# Fitting an antibody Fv to a Weiservirinae minor tail protein

The target is a minor tail protein from Weiservirinae, or possibly one domain of it. The binder is an antibody Fv, numbered sequentially along each chain.

Target sequence: MAYSKTYRTIVPVEPGTDFDLLLWLTRESFERRAEGDALRIVEFEHRTVSPDDLPPKAAKQLGRPLTDFEWFEFTGVARRA

Starting design: VH: EVQLQQSGAELVRPGSSVKISCKGSGYTFTKYRMNWVKQRPGQGLEWIGQINPSNGITNYNGKFKGKATLTADKSSSTAYMQLSSLTSEDSAVYFCASYYETPAGVEDFWGQGTSVTVSS VL: DIVLTQSPASLTVSLGQRATISCRASESLDFGDISQMHWYQQKPGQPPKLLIYRDDRLQSGIPARFSGSGSRTDFTLTINPVEADDVATYYCQQAFFILSTFGGGTKLEIK

Modelled complex:
Amino acid sequence: MAYSKTYRTIVPVEPGTDFDLLLWLTRESFERRAEGDALRIVEFEHRTVSPDDLPPKAAKQLGRPLTDFEWFEFTGVARRA
Amino acid sequence: EVQLQQSGAELVRPGSSVKISCKGSGYTFTKYRMNWVKQRPGQGLEWIGQINPSNGITNYNGKFKGKATLTADKSSSTAYMQLSSLTSEDSAVYFCASYYETPAGVEDFWGQGTSVTVSS
Amino acid sequence: DIVLTQSPASLTVSLGQRATISCRASESLDFGDISQMHWYQQKPGQPPKLLIYRDDRLQSGIPARFSGSGSRTDFTLTINPVEADDVATYYCQQAFFILSTFGGGTKLEIK
């Protein structure tokens, strides 16, 4: 049975970002998705990622160099409550 | 009490520049980004950009790059927006706004708006 | 650029009825899909007032007849029941960390 899902997002962080708020907002977003899937978040992690590993069009979407930011991947694992 | 007090109405000539101000009080000015929003008469809201007063970092809507310049003065708790090379399309009400979010809730503060009229 | 399309542009309803306003984002970013939708009410001569934040959270002091729903690119503001005080223009706003955009607005009128 497939009773789990993994949610991922990659976010840019610049100087002056309230990182604790970003953590909370990201977890909240995953929790809302998980609730819609009848699951609960049981793991929540983040790691830095290289700008070289980002989608090719990210710079165009941002309108700024990717190196202006520190990049984080957030991962949430959800399982049946 | 949080207040965002904007400077008064401006009547200006095409091709000139104008600088409007937004003074914050009742909160820690440098903790929250200041946003600027344009609204032409009878039209909708357009996000211009934001500034982080603590470090001066700005982010702009691409439509307003080269048109708007955002600055902030920490010592006076005042944010500024300069509009350059004015045309009739720049005639609008301009709002400053600060949005403060915590897990417990949201505080939403708007200035009263500054009317800019570009008269040929 | 992300475009928010609100529909309808204008809406006329009877007192006590339900009003439904849609907001659709033209695309998701390749990053930051934790963007959040906010809804504002604006009356003539006033700055906007926040009604709903983070998609479906009711702002303090806002009547419970306002609600938000949706996810990803499709979002809805519902007013039920509509009261006379609700005559205003409504805007969605999508926030992406360091970028933001507003929908074109929906004018609500009472017949």

The light chain supplies most of the starting interface. In CDR-L1, light-chain Phe31 nestles among target Pro12, Ala58, Gln61, Leu62 and Trp71, while light-chain Ile34 lies against target Thr9, Thr26 and Ser29. Light-chain aspartates pair with Arg32 and Arg33 on a target helix. The heavy chain meets the target loop bearing Glu14 and Pro15, and its CDR-H3 reaches target Trp24.

All structures and effects on binding described here come from computation, not experiment. Each variant is built on the working design, the best so far, and compared with it.

## 1. Light-chain 32 and 57

If light-chain glycine 32 is changed to histidine and arginine 57 to aspartate, the binder is predicted to bind worse. The histidine hydrogen-bonds to target Thr9 and the Ile10 backbone, where glycine bonded only to the latter. The aspartate trades a salt bridge with target Glu28 for one with Arg32. These plausible contacts do not explain the decline, and the starting design stays.

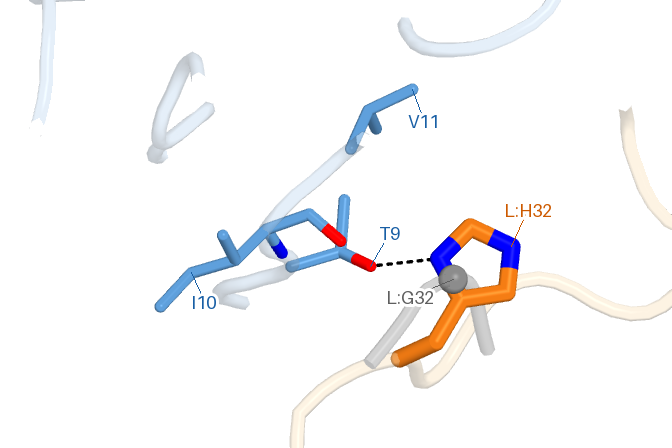
Light-chain glycine 32 to histidine beside target Thr9, Ile10 and Val11, with the old side chain gray, the new one orange and target residues blue. Each close-up shows one of several predicted models, with close polar atoms joined by dashes; the text follows the consensus of the predictions, so the two can differ.

## 2. Light-chain 57 and 99

Light-chain arginine 57 to asparagine, with leucine 99 to tyrosine, is flagged for a large predicted affinity loss. No reliable pose emerges. Asparagine cannot keep the salt bridge to target Glu28, and tyrosine may crowd target Gln61 and Leu62, which leucine only grazed. Neither replacement is kept.

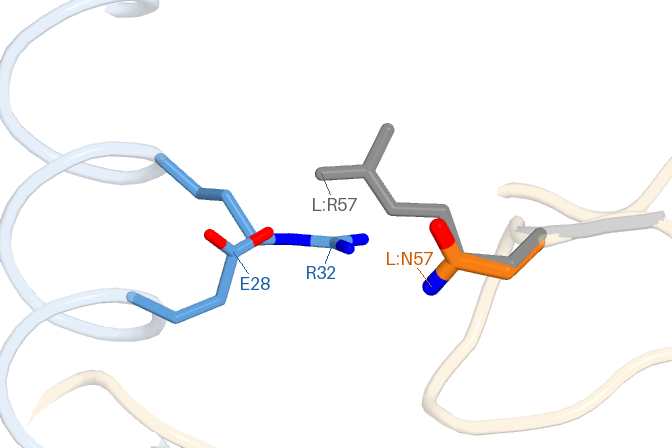
Light-chain arginine 57 to asparagine, overlaid on the earlier pose, near target Glu28 and Arg32.

## 3. Heavy-chain 103 and light-chain 29

The variant with heavy-chain proline 103 to arginine and light-chain leucine 29 to tyrosine is modelled as a stronger binder. Arginine, like proline, rests on target Trp24, and its flat, charged tip may suit an aromatic ring. The tyrosine has less contact with target Gln61 than leucine did, but heavy-chain Glu101 now reaches target Leu21. Both replacements enter the working design.

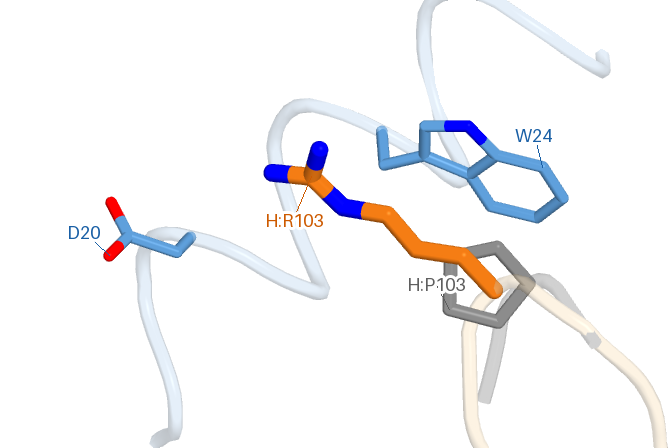
Heavy-chain proline 103 to arginine, with target Asp20 and Trp24.

## 4. Heavy-chain 52 and light-chain 34

Heavy-chain asparagine 52 to glycine, with light-chain isoleucine 34 to valine, behaves in the model as a compromised binder. Glycine gives up a faint contact with target Pro15 and Gly16. The shorter valine meets target Thr9 and Phe30 instead of Thr26, perhaps filling the site less well. The pair is dropped.

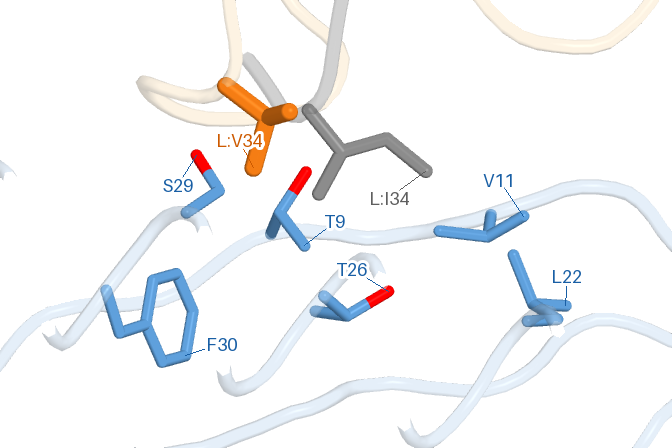
Light-chain isoleucine 34 to valine among target Thr9, Thr26, Ser29 and Phe30.

## 5. Light-chain 33, 54 and 97

With light-chain aspartate 33 to threonine, arginine 54 to glutamate and phenylalanine 97 to methionine, binding is expected to weaken. Threonine bonds to the target Arg8 backbone but forfeits the salt bridge to target Arg33. Glutamate leaves target Leu25 to pair with Arg32, and methionine shifts from target Leu22 to Pro12. The new charge pair apparently cannot offset the losses, and none is retained.

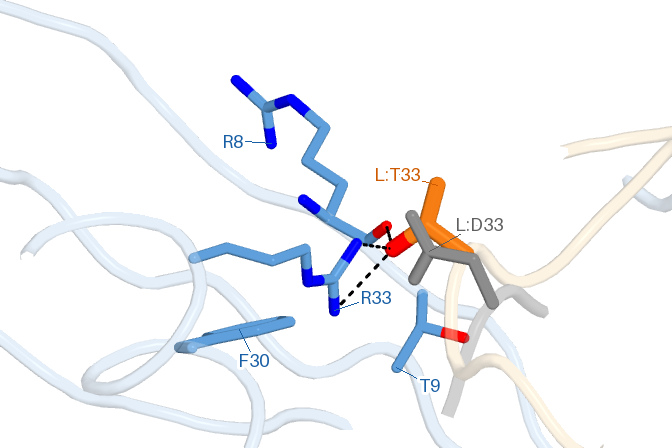
Light-chain aspartate 33 to threonine near target Arg8, Thr9 and Arg33.

## 6. Heavy-chain 103, light-chain 34 and 97

Heavy-chain arginine 103 to valine, with light-chain isoleucine 34 to leucine and phenylalanine 97 to glycine, raises a flag for much lower predicted affinity. Valine still touches target Trp24, and leucine target Thr26. Glycine abandons target Leu22, possibly leaving a gap and a looser CDR-L3. The working design stands.

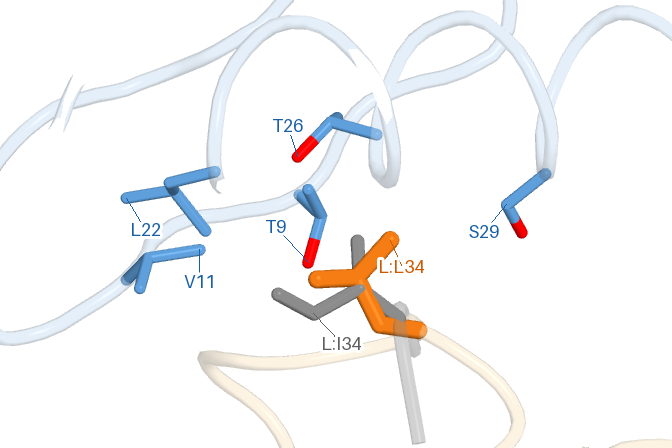
Light-chain isoleucine 34 to leucine beside target Thr9, Thr26 and Ser29.

## 7. Heavy-chain 106, light-chain 32 and 36

Combining heavy-chain valine 106 to isoleucine with light-chain glycine 32 to threonine and glutamine 36 to tyrosine gives a seemingly stronger binder in the model. Threonine turns a glancing contact into hydrogen bonds with target Thr9 and the Ile10 backbone. Histidine reached the same partners in variant 1, so those bonds alone guarantee nothing. The tyrosine brushes target Ser29 as well as Leu25, while heavy-chain 106 stays clear of the target. All three are carried forward.

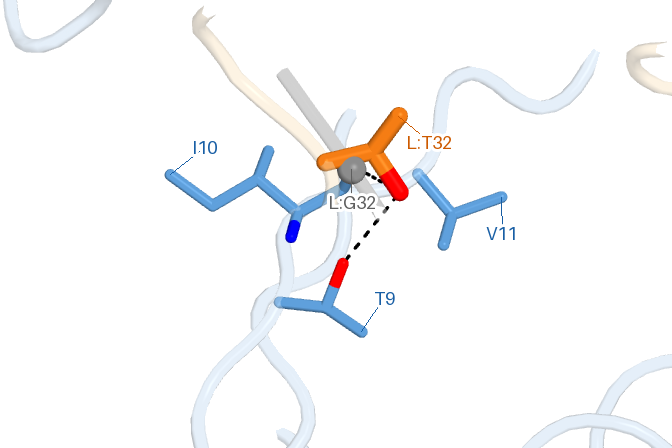
Light-chain glycine 32 to threonine along target Thr9, Ile10 and Val11.

## 8. Light-chain 32 and 57

Light-chain threonine 32 to glycine, with arginine 57 to tyrosine, yields a poorer predicted binder. The threonine's hydrogen bonds to the target strand disappear, and light-chain Phe31 loses target Pro55. Tyrosine lies against target Glu28, substituting a hydrogen bond for the salt bridge. Either change could be costly, and neither is adopted.

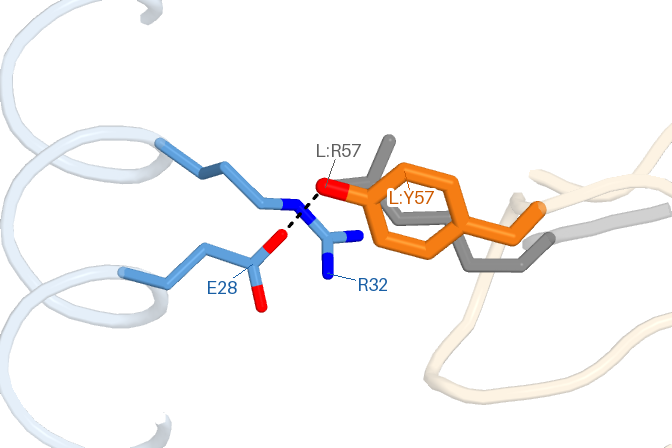
Light-chain arginine 57 to tyrosine facing target Glu28 and Arg32.

## 9. Heavy-chain 103 and light-chain 54

If heavy-chain arginine 103 is changed to leucine and light-chain arginine 54 to tyrosine, predicted binding is far worse. Leucine fails to hold target Trp24. Tyrosine keeps target Leu25 but loses the backbone hydrogen bond to target Arg32. Greater hydrophobicity alone does not seem to suit this helix, so both arginines remain.

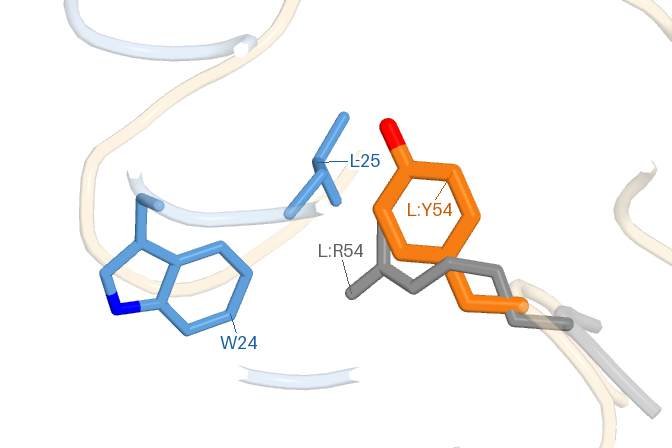
Light-chain arginine 54 to tyrosine near target Trp24 and Leu25.

## 10. Heavy-chain 101 and light-chain 33

Heavy-chain glutamate 101 to arginine, with light-chain aspartate 33 to asparagine, is flagged for a steep fall in computed affinity. The arginine meets target Leu25 instead of Leu21. Asparagine reduces the salt bridge with target Arg33 to a hydrogen bond. Both make the binder more positive, plausibly a liability against an arginine-bearing helix, and both are discarded.

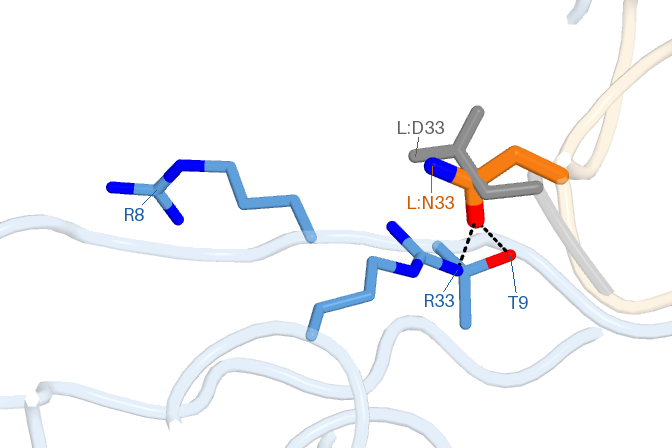
Light-chain aspartate 33 to asparagine, with target Arg8, Thr9 and Arg33.

## 11. Light-chain 31, 55 and 57

The variant with light-chain phenylalanine 31 to tryptophan, aspartate 55 to serine and arginine 57 to tyrosine is modelled as binding about equally well. Tryptophan keeps target Pro55 and Trp71 and hydrogen-bonds to Gln61, but loses Pro12, Ala58 and Leu62. Serine gives up a marginal contact with target Arg32, while tyrosine lies against both it and Glu28. The heavy chain releases target Pro15. Gains and losses appear to cancel, and the working design is unchanged.

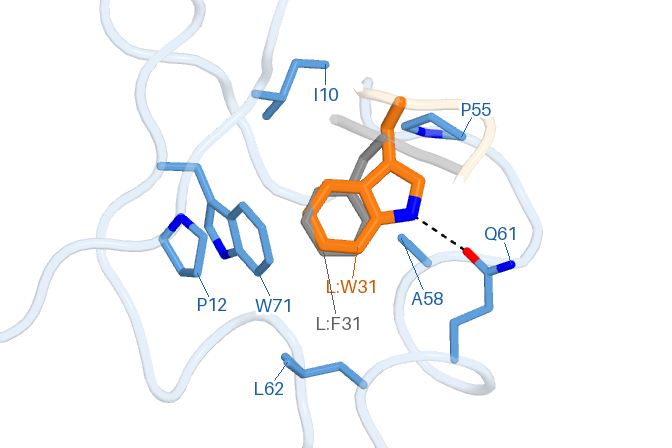
Light-chain phenylalanine 31 to tryptophan among target Ile10, Pro12, Pro55, Gln61 and Trp71.

## 12. Heavy-chain 33, light-chain 36 and 56

Heavy-chain arginine 33 to glutamine, with light-chain tyrosine 36 to methionine and aspartate 56 to alanine, behaves as a weaker binder in the prediction. Glutamine loses the salt bridge to target Glu14, and alanine the one to target Arg32. Methionine settles against target Leu25, apparently too little compensation. The variant is set aside.

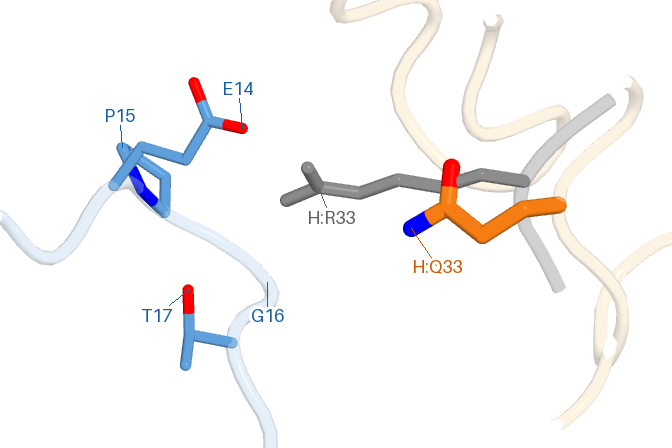
Heavy-chain arginine 33 to glutamine beside target Glu14, Pro15 and Gly16.

## 13. Light-chain 35 and 97

If light-chain serine 35 is changed to isoleucine and phenylalanine 97 to proline, the binder is predicted to bind far better. Proline sits against target Val11 and Pro12, where phenylalanine met Val11 and Leu22, and may stiffen CDR-L3. Light-chain 35 makes no lasting target contact before or after, so any effect is probably indirect. Light-chain Tyr36 closes on target Leu25, and heavy-chain Arg33 switches from target Glu14 to the Gly16 backbone. Both replacements join the working design.

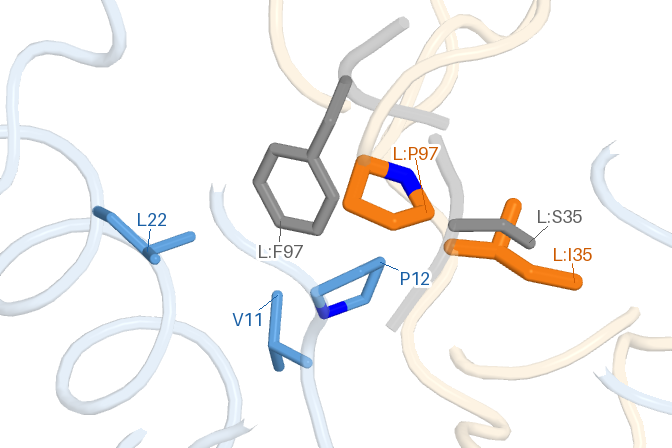
Light-chain phenylalanine 97 to proline and serine 35 to isoleucine, with target Val11, Pro12 and Leu22.

## 14. Heavy-chain 59 and light-chain 29

Heavy-chain asparagine 59 to isoleucine, with light-chain tyrosine 29 to phenylalanine, is flagged for a predicted affinity loss. Isoleucine exchanges hydrogen bonds with target Glu14 and Arg64 for nonpolar contact with Leu62 and Arg64. Phenylalanine lets go of target Gln61. The pose shifts and the heavy chain loses target Pro15, suggesting that the polar groups help position the binder. Neither is kept.

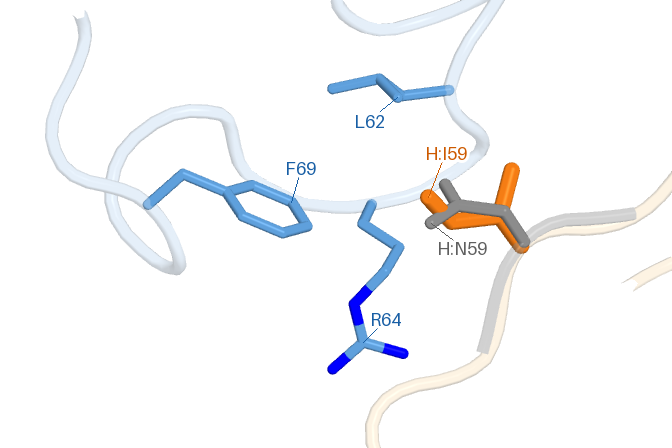
Heavy-chain asparagine 59 to isoleucine near target Leu62, Arg64 and Phe69, with the old binder overlaid on the new pose.

## 15. Light-chain 33 and 36

The variant with light-chain aspartate 33 to glutamate and tyrosine 36 to aspartate is modelled as a much weaker binder. Glutamate preserves the salt bridge to target Arg33. The short aspartate loses the tyrosine's ring contact and hydrogen bonds to the backbone of target Leu25 and Ser29, the more visible cost. The working design stays.

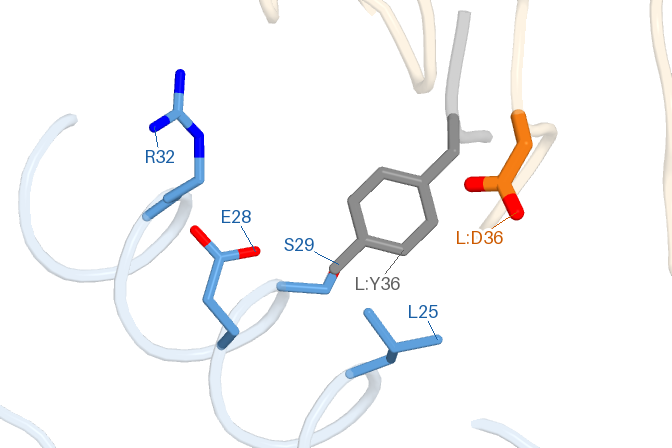
Light-chain tyrosine 36 to aspartate opposite target Leu25, Glu28, Ser29 and Arg32.

## 16. Heavy-chain 59 and 103, light-chain 32

Heavy-chain asparagine 59 to histidine and arginine 103 to aspartate, with light-chain threonine 32 to isoleucine, give a severely compromised predicted binder. Histidine keeps target Glu14 but loses Arg64. Aspartate still touches target Trp24, though with reversed charge. Isoleucine has no hydroxyl to offer target Thr9. The blame cannot be apportioned, and all three are rejected.

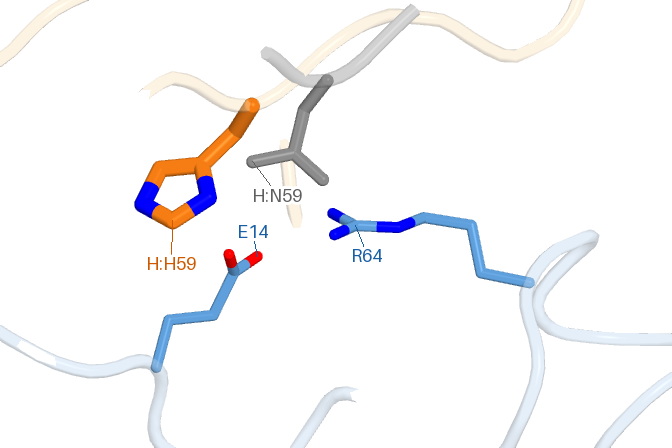
Heavy-chain asparagine 59 to histidine, with target Glu14 and Arg64.

## 17. Heavy-chain 57, light-chain 34 and 36

With heavy-chain isoleucine 57 to leucine, light-chain isoleucine 34 to aspartate and light-chain tyrosine 36 to phenylalanine, binding is expected to be far worse. Leucine retains target Pro15. Aspartate pairs with target Arg33 but vacates the patch formed by target Thr9, Thr26 and Ser29. Phenylalanine, lacking a hydroxyl, loses the backbone bonds and merely skims target Ser29. An added salt bridge seems a poor exchange for close fit, and none is adopted.

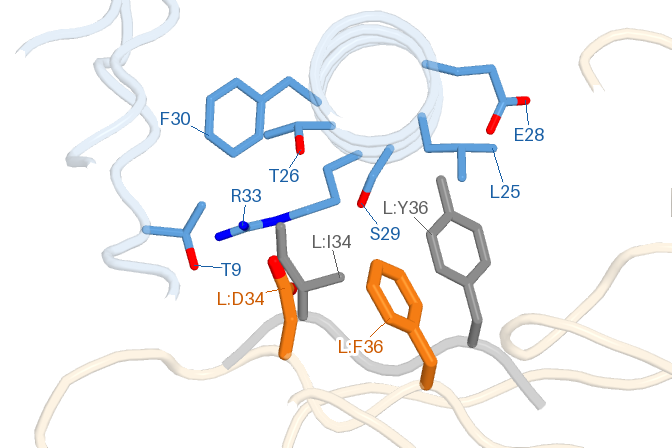
Light-chain isoleucine 34 to aspartate and tyrosine 36 to phenylalanine, with target Thr9, Leu25, Thr26, Ser29 and Arg33.

## 18. Heavy-chain 57 and 103

Heavy-chain isoleucine 57 to lysine, with arginine 103 to lysine, is flagged for a large drop in predicted affinity. Heavy-chain 57 no longer covers target Pro15, and heavy-chain Asn55 loses its bond to that proline's backbone. Lysine at 103 keeps the charge and the contact with target Trp24, but lacks arginine's flat tip. Neither is retained.

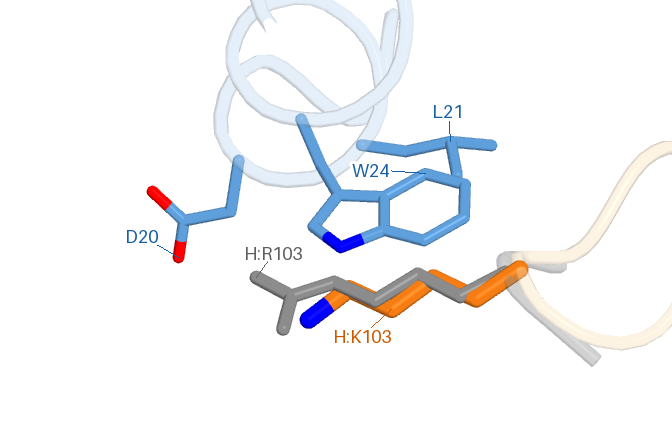
Heavy-chain arginine 103 to lysine near target Asp20, Leu21 and Trp24.

## What the target asks of a binder

Variant 13 is the best overall, with a confidently modelled interface and far better predicted binding than the start. It carries heavy-chain Arg103 and Ile106 and light-chain Tyr29, Thr32, Ile35, Tyr36 and Pro97. These arrived in groups, so individual credit remains an inference.

Final design: VH: EVQLQQSGAELVRPGSSVKISCKGSGYTFTKYRMNWVKQRPGQGLEWIGQINPSNGITNYNGKFKGKATLTADKSSSTAYMQLSSLTSEDSAVYFCASYYETRAGIEDFWGQGTSVTVSS VL: DIVLTQSPASLTVSLGQRATISCRASESYDFTDIIYMHWYQQKPGQPPKLLIYRDDRLQSGIPARFSGSGSRTDFTLTINPVEADDVATYYCQQAFPILSTFGGGTKLEIK

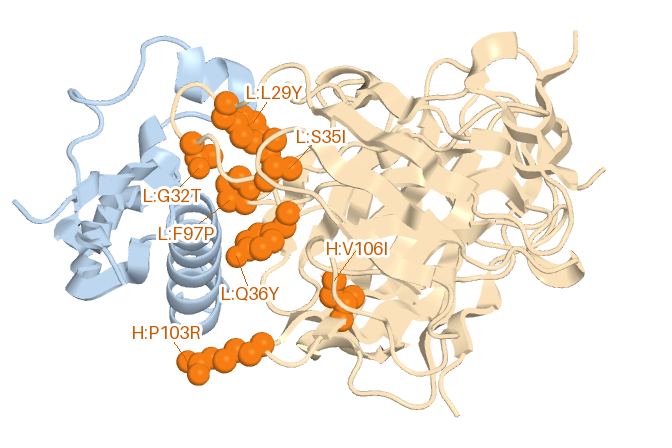
The whole final complex, target pale blue and binder pale orange, with side chains that differ from the start as orange spheres.

The predictions favor an interface centered on CDR-L1. This light-chain loop needs an aromatic at 31 for the pocket around target Pro55 and Trp71, a small hydroxyl at 32 for target Thr9, an acid at 33 for target Arg33, isoleucine at 34 against target Thr26, and tyrosine at 36 for target Leu25 and Ser29. Light-chain Asp55 and Asp56 answer target Arg32. Light-chain Pro97, favored together with Ile35, sits within a nonpolar stretch covering target Val11, Pro12 and Leu22.

On the heavy chain, the models prefer arginine at 103 against target Trp24, a branched nonpolar side chain at 57 over target Pro15, and asparagine at 59 between target Glu14 and Arg64.

The predictions argue against putting charges into snug, uncharged contacts, stripping side chains back to glycine, or removing the polar groups that bond to the target backbone. A new salt bridge is not reason enough for a replacement, since several variants gain one and are still predicted to bind worse.